# Shaping a minibinder against Perkinsus ribulose-phosphate 3-epimerase

A glutamate projects from a helix of Perkinsus ribulose-phosphate 3-epimerase, placing a negative charge beside a nonpolar patch of methionine, valine and alanine. This mixed surface is the target of a 64-residue helical minibinder.

Target sequence: MSTSCKAIVAPSVLAADFANLAHDCDEVVKGGADWLHLDFMDGHFVPNLSFGFPVVESLDKYYKKQESETGHAHPFFDAHIMVSNPMQWIEDLKKCGCNQVDFHIEAVKDHDECLRVCQAIREKGMRVGIAVKPKTPISAVQSVLDIGRKDGAEKAIIDDLLVMTVEPGFGGQKFMPDMMVKVEEARKRYGHSLDITVDGGLNSTTSIVAGDAGANVIVAGSAVFRTSEPESVIGVIRKAVEEGMTKRAAEMDE

Starting binder: VDEREVEDLRRQWAVARQRHQLLREHGAGPPYLQDLGRRLRQAYDDGDADAAERLMRDAKAFVQ

A model of the two together, with the target as the first chain:
Amino acid sequence: MSTSCKAIVAPSVLAADFANLAHDCDEVVKGGADWLHLDFMDGHFVPNLSFGFPVVESLDKYYKKQESETGHAHPFFDAHIMVSNPMQWIEDLKKCGCNQVDFHIEAVKDHDECLRVCQAIREKGMRVGIAVKPKTPISAVQSVLDIGRKDGAEKAIIDDLLVMTVEPGFGGQKFMPDMMVKVEEARKRYGHSLDITVDGGLNSTTSIVAGDAGANVIVAGSAVFRTSEPESVIGVIRKAVEEGMTKRAAEMDE
Amino acid sequence: VDEREVEDLRRQWAVARQRHQLLREHGAGPPYLQDLGRRLRQAYDDGDADAAERLMRDAKAFVQ
């Protein structure tokens, strides 16, 4: 697997019109989206319910058919699970078509449970993300992020750090620039070996700040689903991230 | 793209970075937050509302 970070735009499906889900997802995929970000909420970790495996399975079957008929690649399914028992759902997440599982550090009781969840995800052939809420310090996940990264990242067990830039559970919240301290620290420590996702309040404007801080995966909801010009918005977001990557590359060569 | 908003966000990020560095340098980094969290839980378990409120203010100030 390549160790180079790429600029990734990941529309949050939570912001789509669920009565027209395939249409809305197609508009952002045609507009250049790389991932579809799938927010699973169980009503316990957060006080909201979103959607579950039947919806994602239907979408997976749709894109498999599209790929077979047109040759257009199936989008990457990035599952953000805001659930109180991550271990419980890993098999079903694989079966419904997910490629990455981002689970919250706040949902596991200790380091050993965190490692067991990571292992279970990897054993199913999915990438592992670990997510932190706004008030959770980066130190809470540093020991797990460090695993397998002493001499490069080929043995790393975490593929993606997801930094929430709003409180999880609801849309429409404003981006929290204070969270860029976490993004900056993680990018500095891990270089290009780690995908860093930001989720919450991202749009064409806030993506500039996130890209500057070192995020390379931008989760955007209403900004990309509530526009008549998704290709333009996605392009601006991608450019913001790419410019941030260029600036950091120049600084790291000092 | 709203250039004024970008500038405001950058300023807020810079302030957050400064606070975090100063708290870390003075022994108020993540171990301090973990200790505050433990003491807050104890205050709630003991029903000590005054202690819980004070600890919440300290934790909130530290994160700001």

None of these binders has been made or assayed; all structures and outcomes are computed.

The binder's first helix lies along the site. Its V6, L9 and W13 cover largely nonpolar surface, while its R10 and R17 form salt bridges with target D212 and E184. Each trial makes replacements in the parent, the best design so far.

## Trial 1: V to L at position 6

This replacement is flagged as possibly neutral for predicted affinity. On the binder's first helix, either side chain rests against target I208, so the extra carbon seems to add little. Binder V1 loses contact with target S204, and the parent stays.

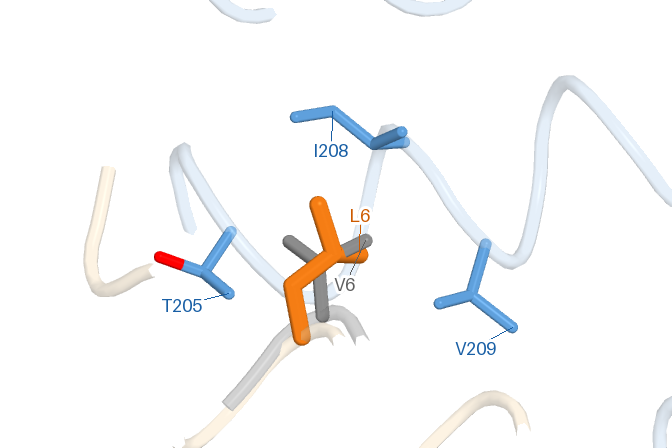
V to L at position 6 near target T205, I208 and V209, with the old side chain gray, the new one orange and target residues blue. In every panel, a dashed line is a polar contact in that particular model; the text goes by what most predictions agree on, which may be fewer bonds.

## Trial 2: R to P at position 17, R to E at position 24

With these replacements, the complex is predicted to form far less readily. In the parent, R17 pairs with target E184 and R24 grazes target E185; the variant cannot be placed reliably. Proline removes a charge and may distort the first helix, while glutamate may repel E185.

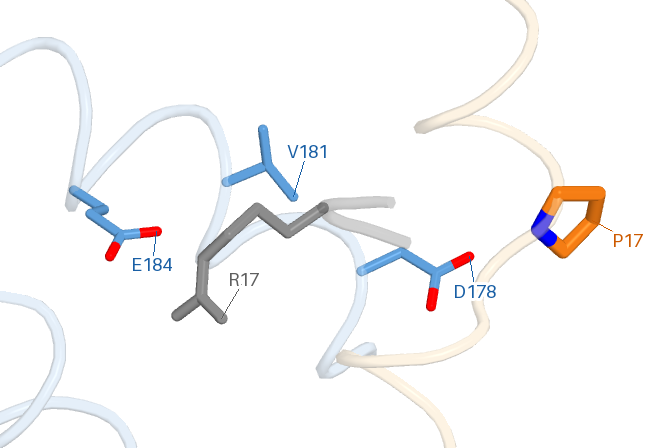
R to P at position 17, overlaid on the parent's pose near target D178, V181 and E184.

## Trial 3: L to Y at position 9, R to Q at position 10

Against the parent, this variant ties on predicted affinity and is not kept. Binder Y9 meets the same target residues as leucine: F175, P177, T206 and V209. Binder Q10 trades the salt bridge to target D212 for a hydrogen bond, a cost perhaps offset by removing a positive charge near target K247. Binder W13 loses its contact with V209.

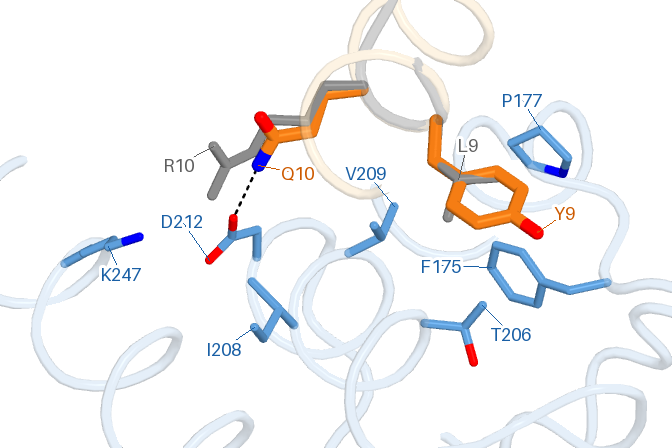
L to Y at position 9 and R to Q at position 10, with target F175, P177, D212 and K247.

## Trial 4: V to L at position 6, W to Y at position 13

The prediction flags little change in affinity, so the parent stays. Binder Y13 preserves the hydrogen bond to target E184 and much of the nonpolar packing, as suits another aromatic ring bearing a donor. Binder L6 also reaches target T205, and binder R41 gains a salt bridge to target D178, without evident net benefit.

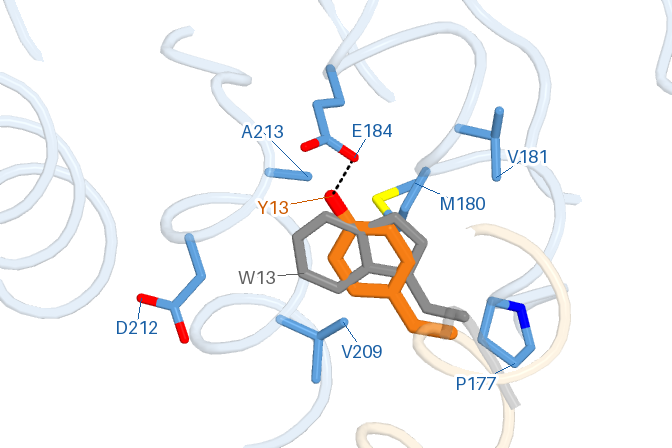
W to Y at position 13 among target M180, V181, E184, V209 and A213.

## Trial 5: R to Y at position 24, P to I at position 30

If the binder takes both replacements, the complex is expected to form less readily. No dependable pose emerges. Binder R24 only brushes target E185 and loop residue P30 has no lasting contact, so the contacts explain little. Lost charge attraction or a looser loop could contribute.

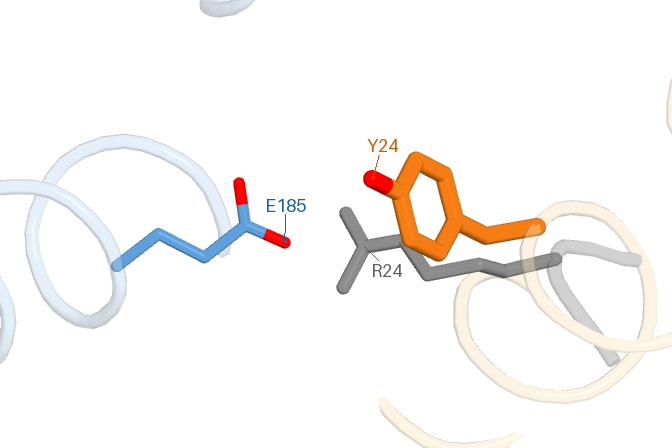
R to Y at position 24 beside target E185.

## Trial 6: V to L at position 6, R to I at position 17

This variant loses heavily to the parent on predicted affinity, and its placement is uncertain. Isoleucine cannot reproduce the salt bridge from binder R17 to target E184. Since L6 alone is neutral, position 17 is the likelier cause.

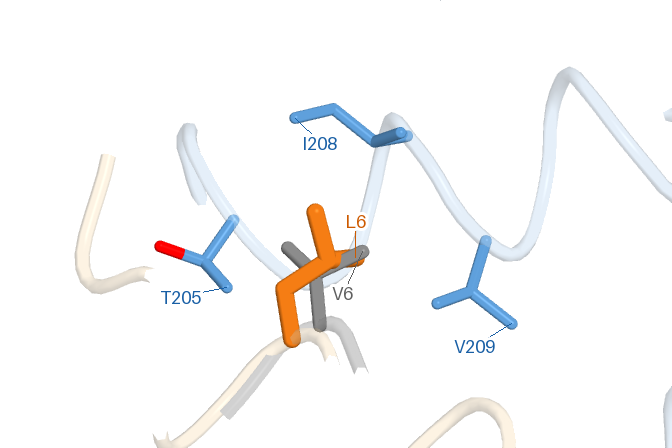
V to L at position 6 beside target T205, I208 and V209.

## Trial 7: D to L at position 2, R to I at position 17

The pair is flagged for a possible large loss of predicted affinity, with no reliable pose. Binder D2, in the opening loop, hydrogen-bonds to target T205 through its backbone, which leucine could also do. Suspicion again falls on the missing salt bridge to target E184.

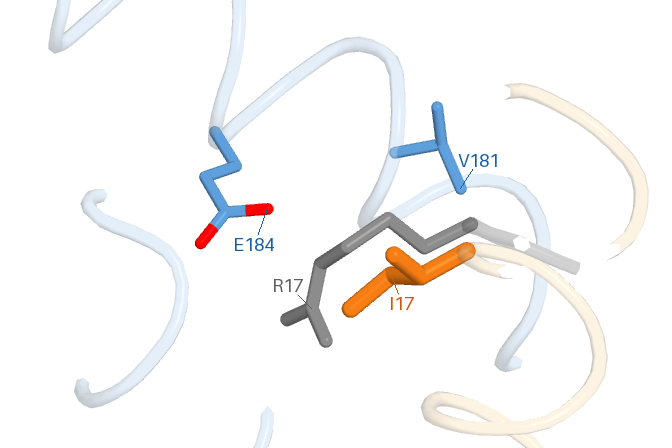
R to I at position 17 near target V181 and E184.

## Trial 8: W to Y at position 13, R to K at position 17

With both replacements, the modelled complex forms less readily, and its geometry is unresolved. Both original residues engage target E184. Tyrosine is tolerated in trial 4, which suggests that lysine, despite its charge, lacks the reach or hydrogen-bonding geometry of arginine. The two changes may also compound each other.

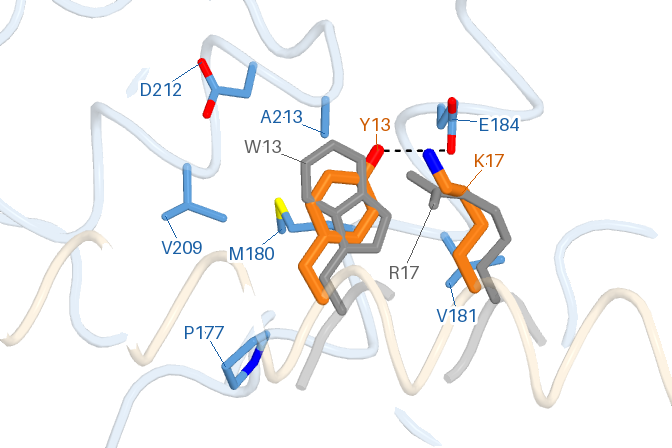
W to Y at position 13 and R to K at position 17, around target M180, V181 and E184.

## Trial 9: V to L at position 6, L to F at position 33

The variant draws level with the parent on computed affinity and is set aside. As in trial 1, binder L6 touches target I208 while binder V1 leaves target S204. Position 33, on the binder's second helix, makes no persistent target contact with either side chain.

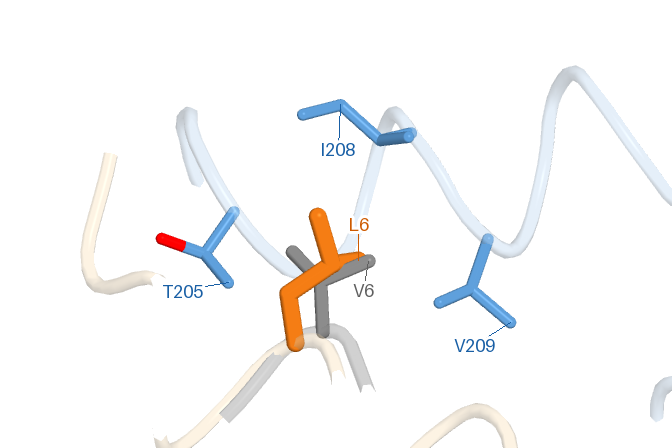
V to L at position 6, shown with target T205, I208 and V209.

## Trial 10: V to S at position 1, E to N at position 5

The prediction flags a possible affinity loss. In the parent, V1 lies against target S204 and I208, and E5 against target T205. Smaller polar side chains may cover this edge less well, though the variant has no trustworthy pose to confirm it.

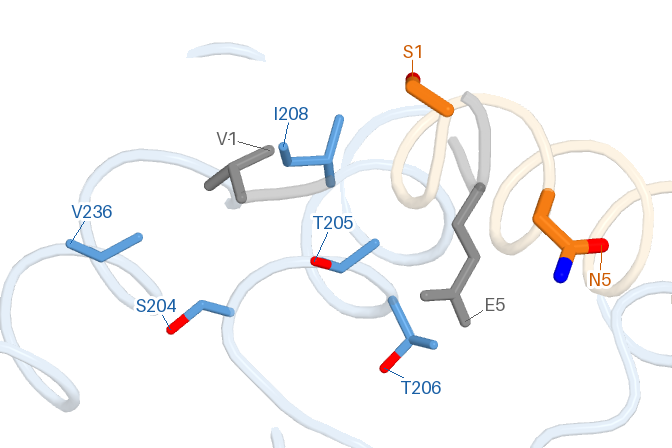
V to S at position 1 and E to N at position 5, overlaid on the parent's pose near target S204, T205 and I208.

## Trial 11: F to R at position 62, V to K at position 63

If the binder takes these replacements, the complex is predicted to form more readily. Both sit on its third helix, without steady target contact before or after, so direct contacts do not explain the gain. Added positive charge may suit the acidic site. The variant becomes the parent.

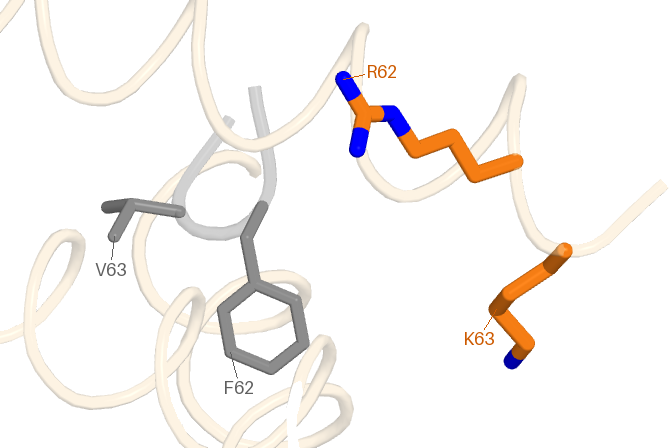
F to R at position 62 and V to K at position 63, with the old binder laid onto the new pose and no target residue close enough to draw.

## Trial 12: Q to M at position 12

This replacement is flagged for a possible large gain in predicted affinity. Both side chains reach from the first helix to target P177, but nonpolar methionine plausibly suits the proline ring better than an amide does. Target D178 also changes partners, losing a salt bridge with binder R19 while gaining one with binder R41 and packing from binder Y44. M12 is carried forward.

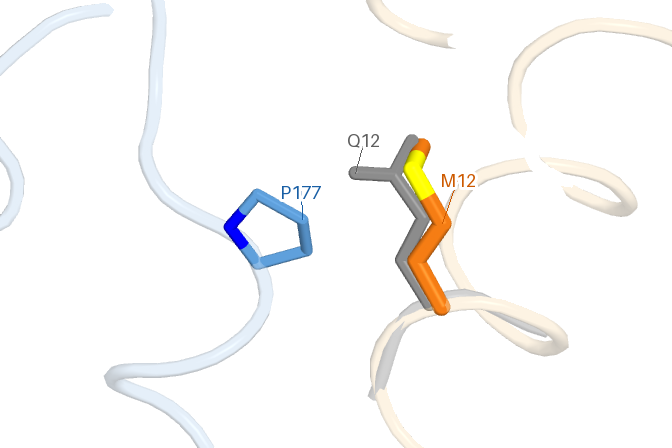
Q to M at position 12 beside target P177.

## Trial 13: D to N at position 2, R to Y at position 41

With this pair, the complex is expected to form less readily. Binder N2 keeps the backbone hydrogen bond to target T205. On the second helix, Y41 rests on target M176 but gives up arginine's salt bridge to target D178, the more likely source of the loss.

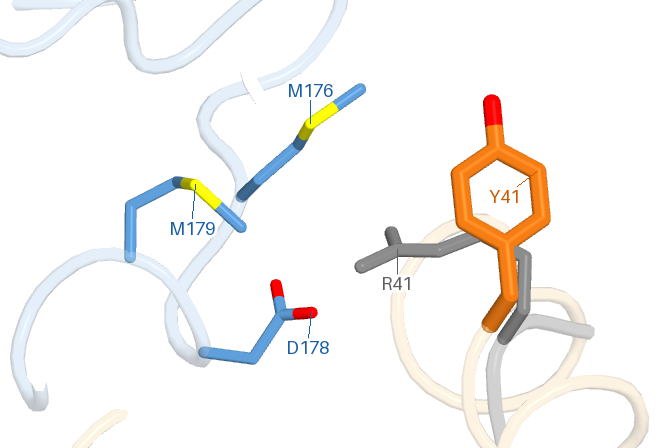
R to Y at position 41 near target M176, D178 and M179.

## Trial 14: V to L at position 6, D to E at position 46

Against the parent, the variant ties on modelled affinity and is not adopted. Binder L6 still meets target I208, and either acid at position 46, on the second helix, only skims target K174.

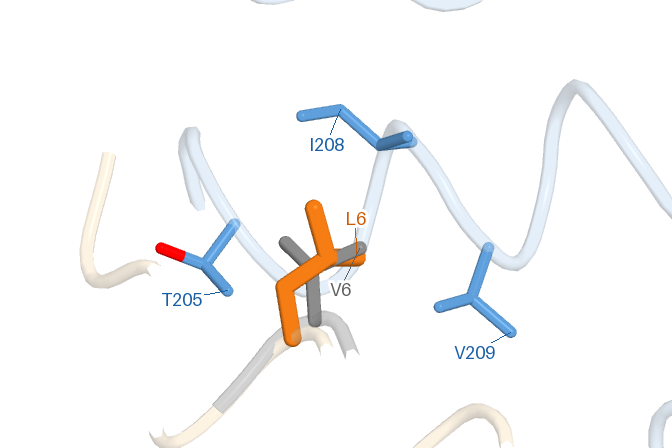
V to L at position 6 alongside target T205, I208 and V209.

## Trial 15: L to Y at position 9, W to E at position 13

The flag here is a possible large drop in predicted affinity. Binder Y9 retains leucine's contacts. Binder E13 touches target P177 and M180 but abandons V209, D212 and A213, and brings a negative charge close to E184. Repulsion and lost packing probably dominate, although binder D2 also loses its hydrogen bond to target T205. A hydrogen bond gained between binder H20 and target E185 does not compensate.

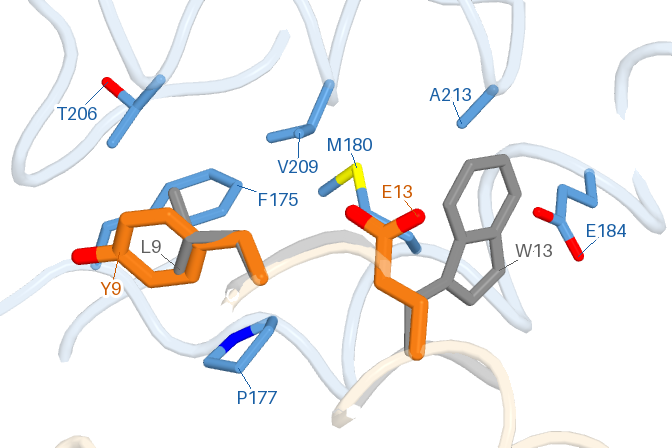
L to Y at position 9 and W to E at position 13, with target F175, P177, M180 and E184.

## Trial 16: E to Q at position 5, D to E at position 46

After these replacements, the complex is predicted to form about as readily, and the parent stays. Binder Q5 leans on target T205 as glutamate does, suggesting that this contact needs no charge. Binder E46 makes no lasting contact, where aspartate only grazes target K174.

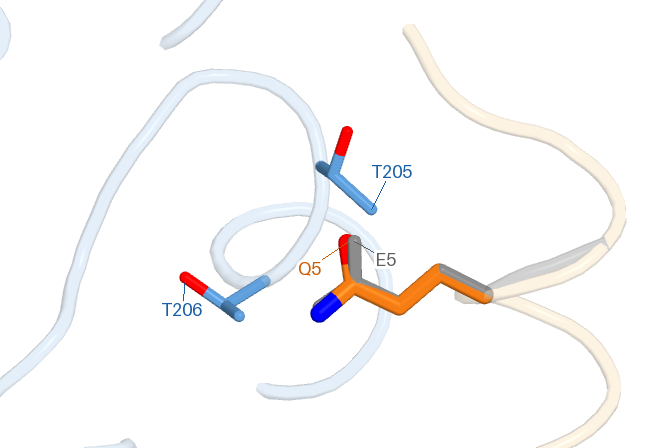
E to Q at position 5 near target T205 and T206.

## Trial 17: W to L at position 13, H to R at position 20

This variant matches the parent on predicted affinity and is not kept. Of tryptophan's contacts, binder L13 retains only target M180. Farther along the helix, R20 keeps the contact with target V181 and adds packing and a salt bridge with target E185. A gain may be cancelling a loss, but neither replacement is tried alone.

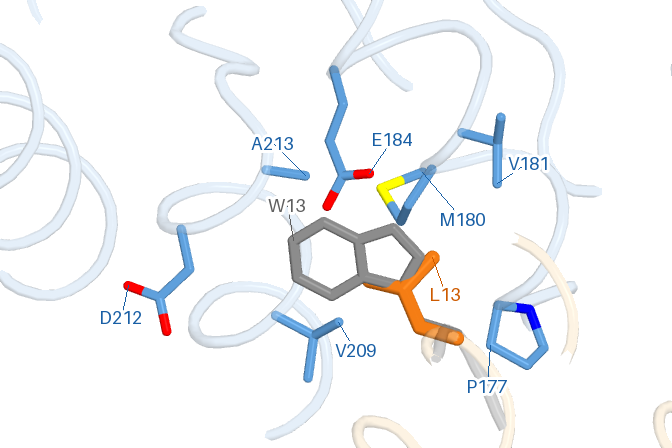
W to L at position 13 among target M180, E184, V209 and A213.

## Trial 18: R to K at position 10, R to Y at position 19

The prediction flags a possible affinity gain. Binder K10 preserves the salt bridge to target D212 and adds packing against V209 and D212, though it remains near the like charge of target K247. Position 19, also on the first helix, has no steady contact in parent or variant. A closer lysine fit is plausible, but the credit cannot be divided, and both replacements are kept.

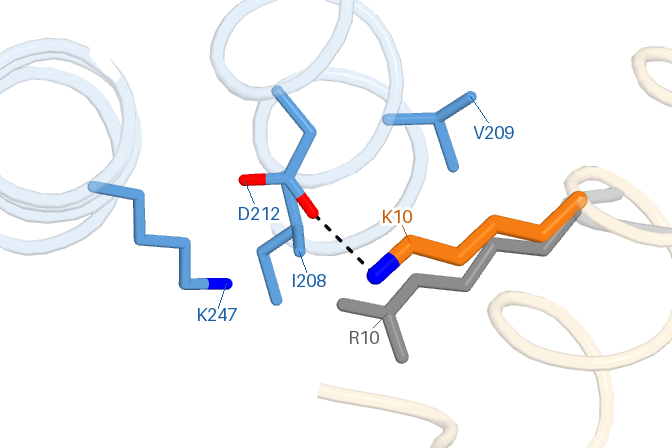
R to K at position 10 near target I208, V209, D212 and K247.

## The resulting design and the target's preferences

The best design carries K10, M12, Y19, R62 and K63. Its predicted binding is far better than that of the starting design, and its interface is modelled with confidence.

Final binder: VDEREVEDLKRMWAVARQYHQLLREHGAGPPYLQDLGRRLRQAYDDGDADAAERLMRDAKARKQ

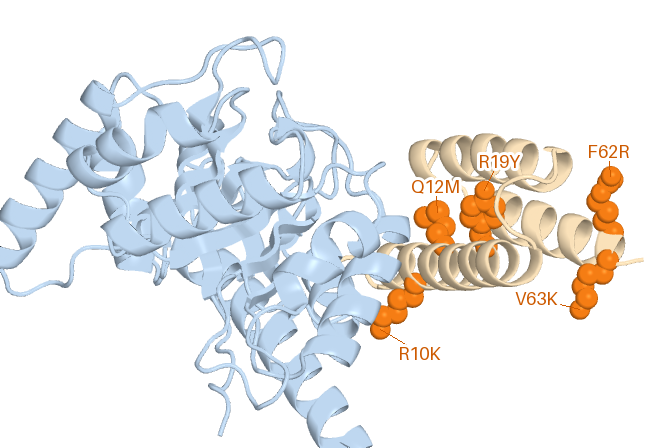
The whole final complex, with the target pale blue, the binder pale orange and side chains that differ from the start as orange spheres.

The predictions favor a first helix with a largely nonpolar face: valine or leucine at position 6 against target I208, leucine or tyrosine at 9 against target F175 and V209, and methionine at 12 against target P177. Tryptophan at 13 spans target M180 to A213 in space, with tyrosine and leucine each tolerated in one pairing.

Around this face, they favor positive side chains matched to the target's acids: binder K10 with D212, R17 with E184, R24 with E185 and R41 with D178. Basic residues at binder positions 62 and 63 are also favored as a pair. The changes to avoid are an acid at position 13, removal of R41, small polar residues at positions 1 and 5 together, and above all replacement of R17, since every variant lacking it is predicted to bind less well.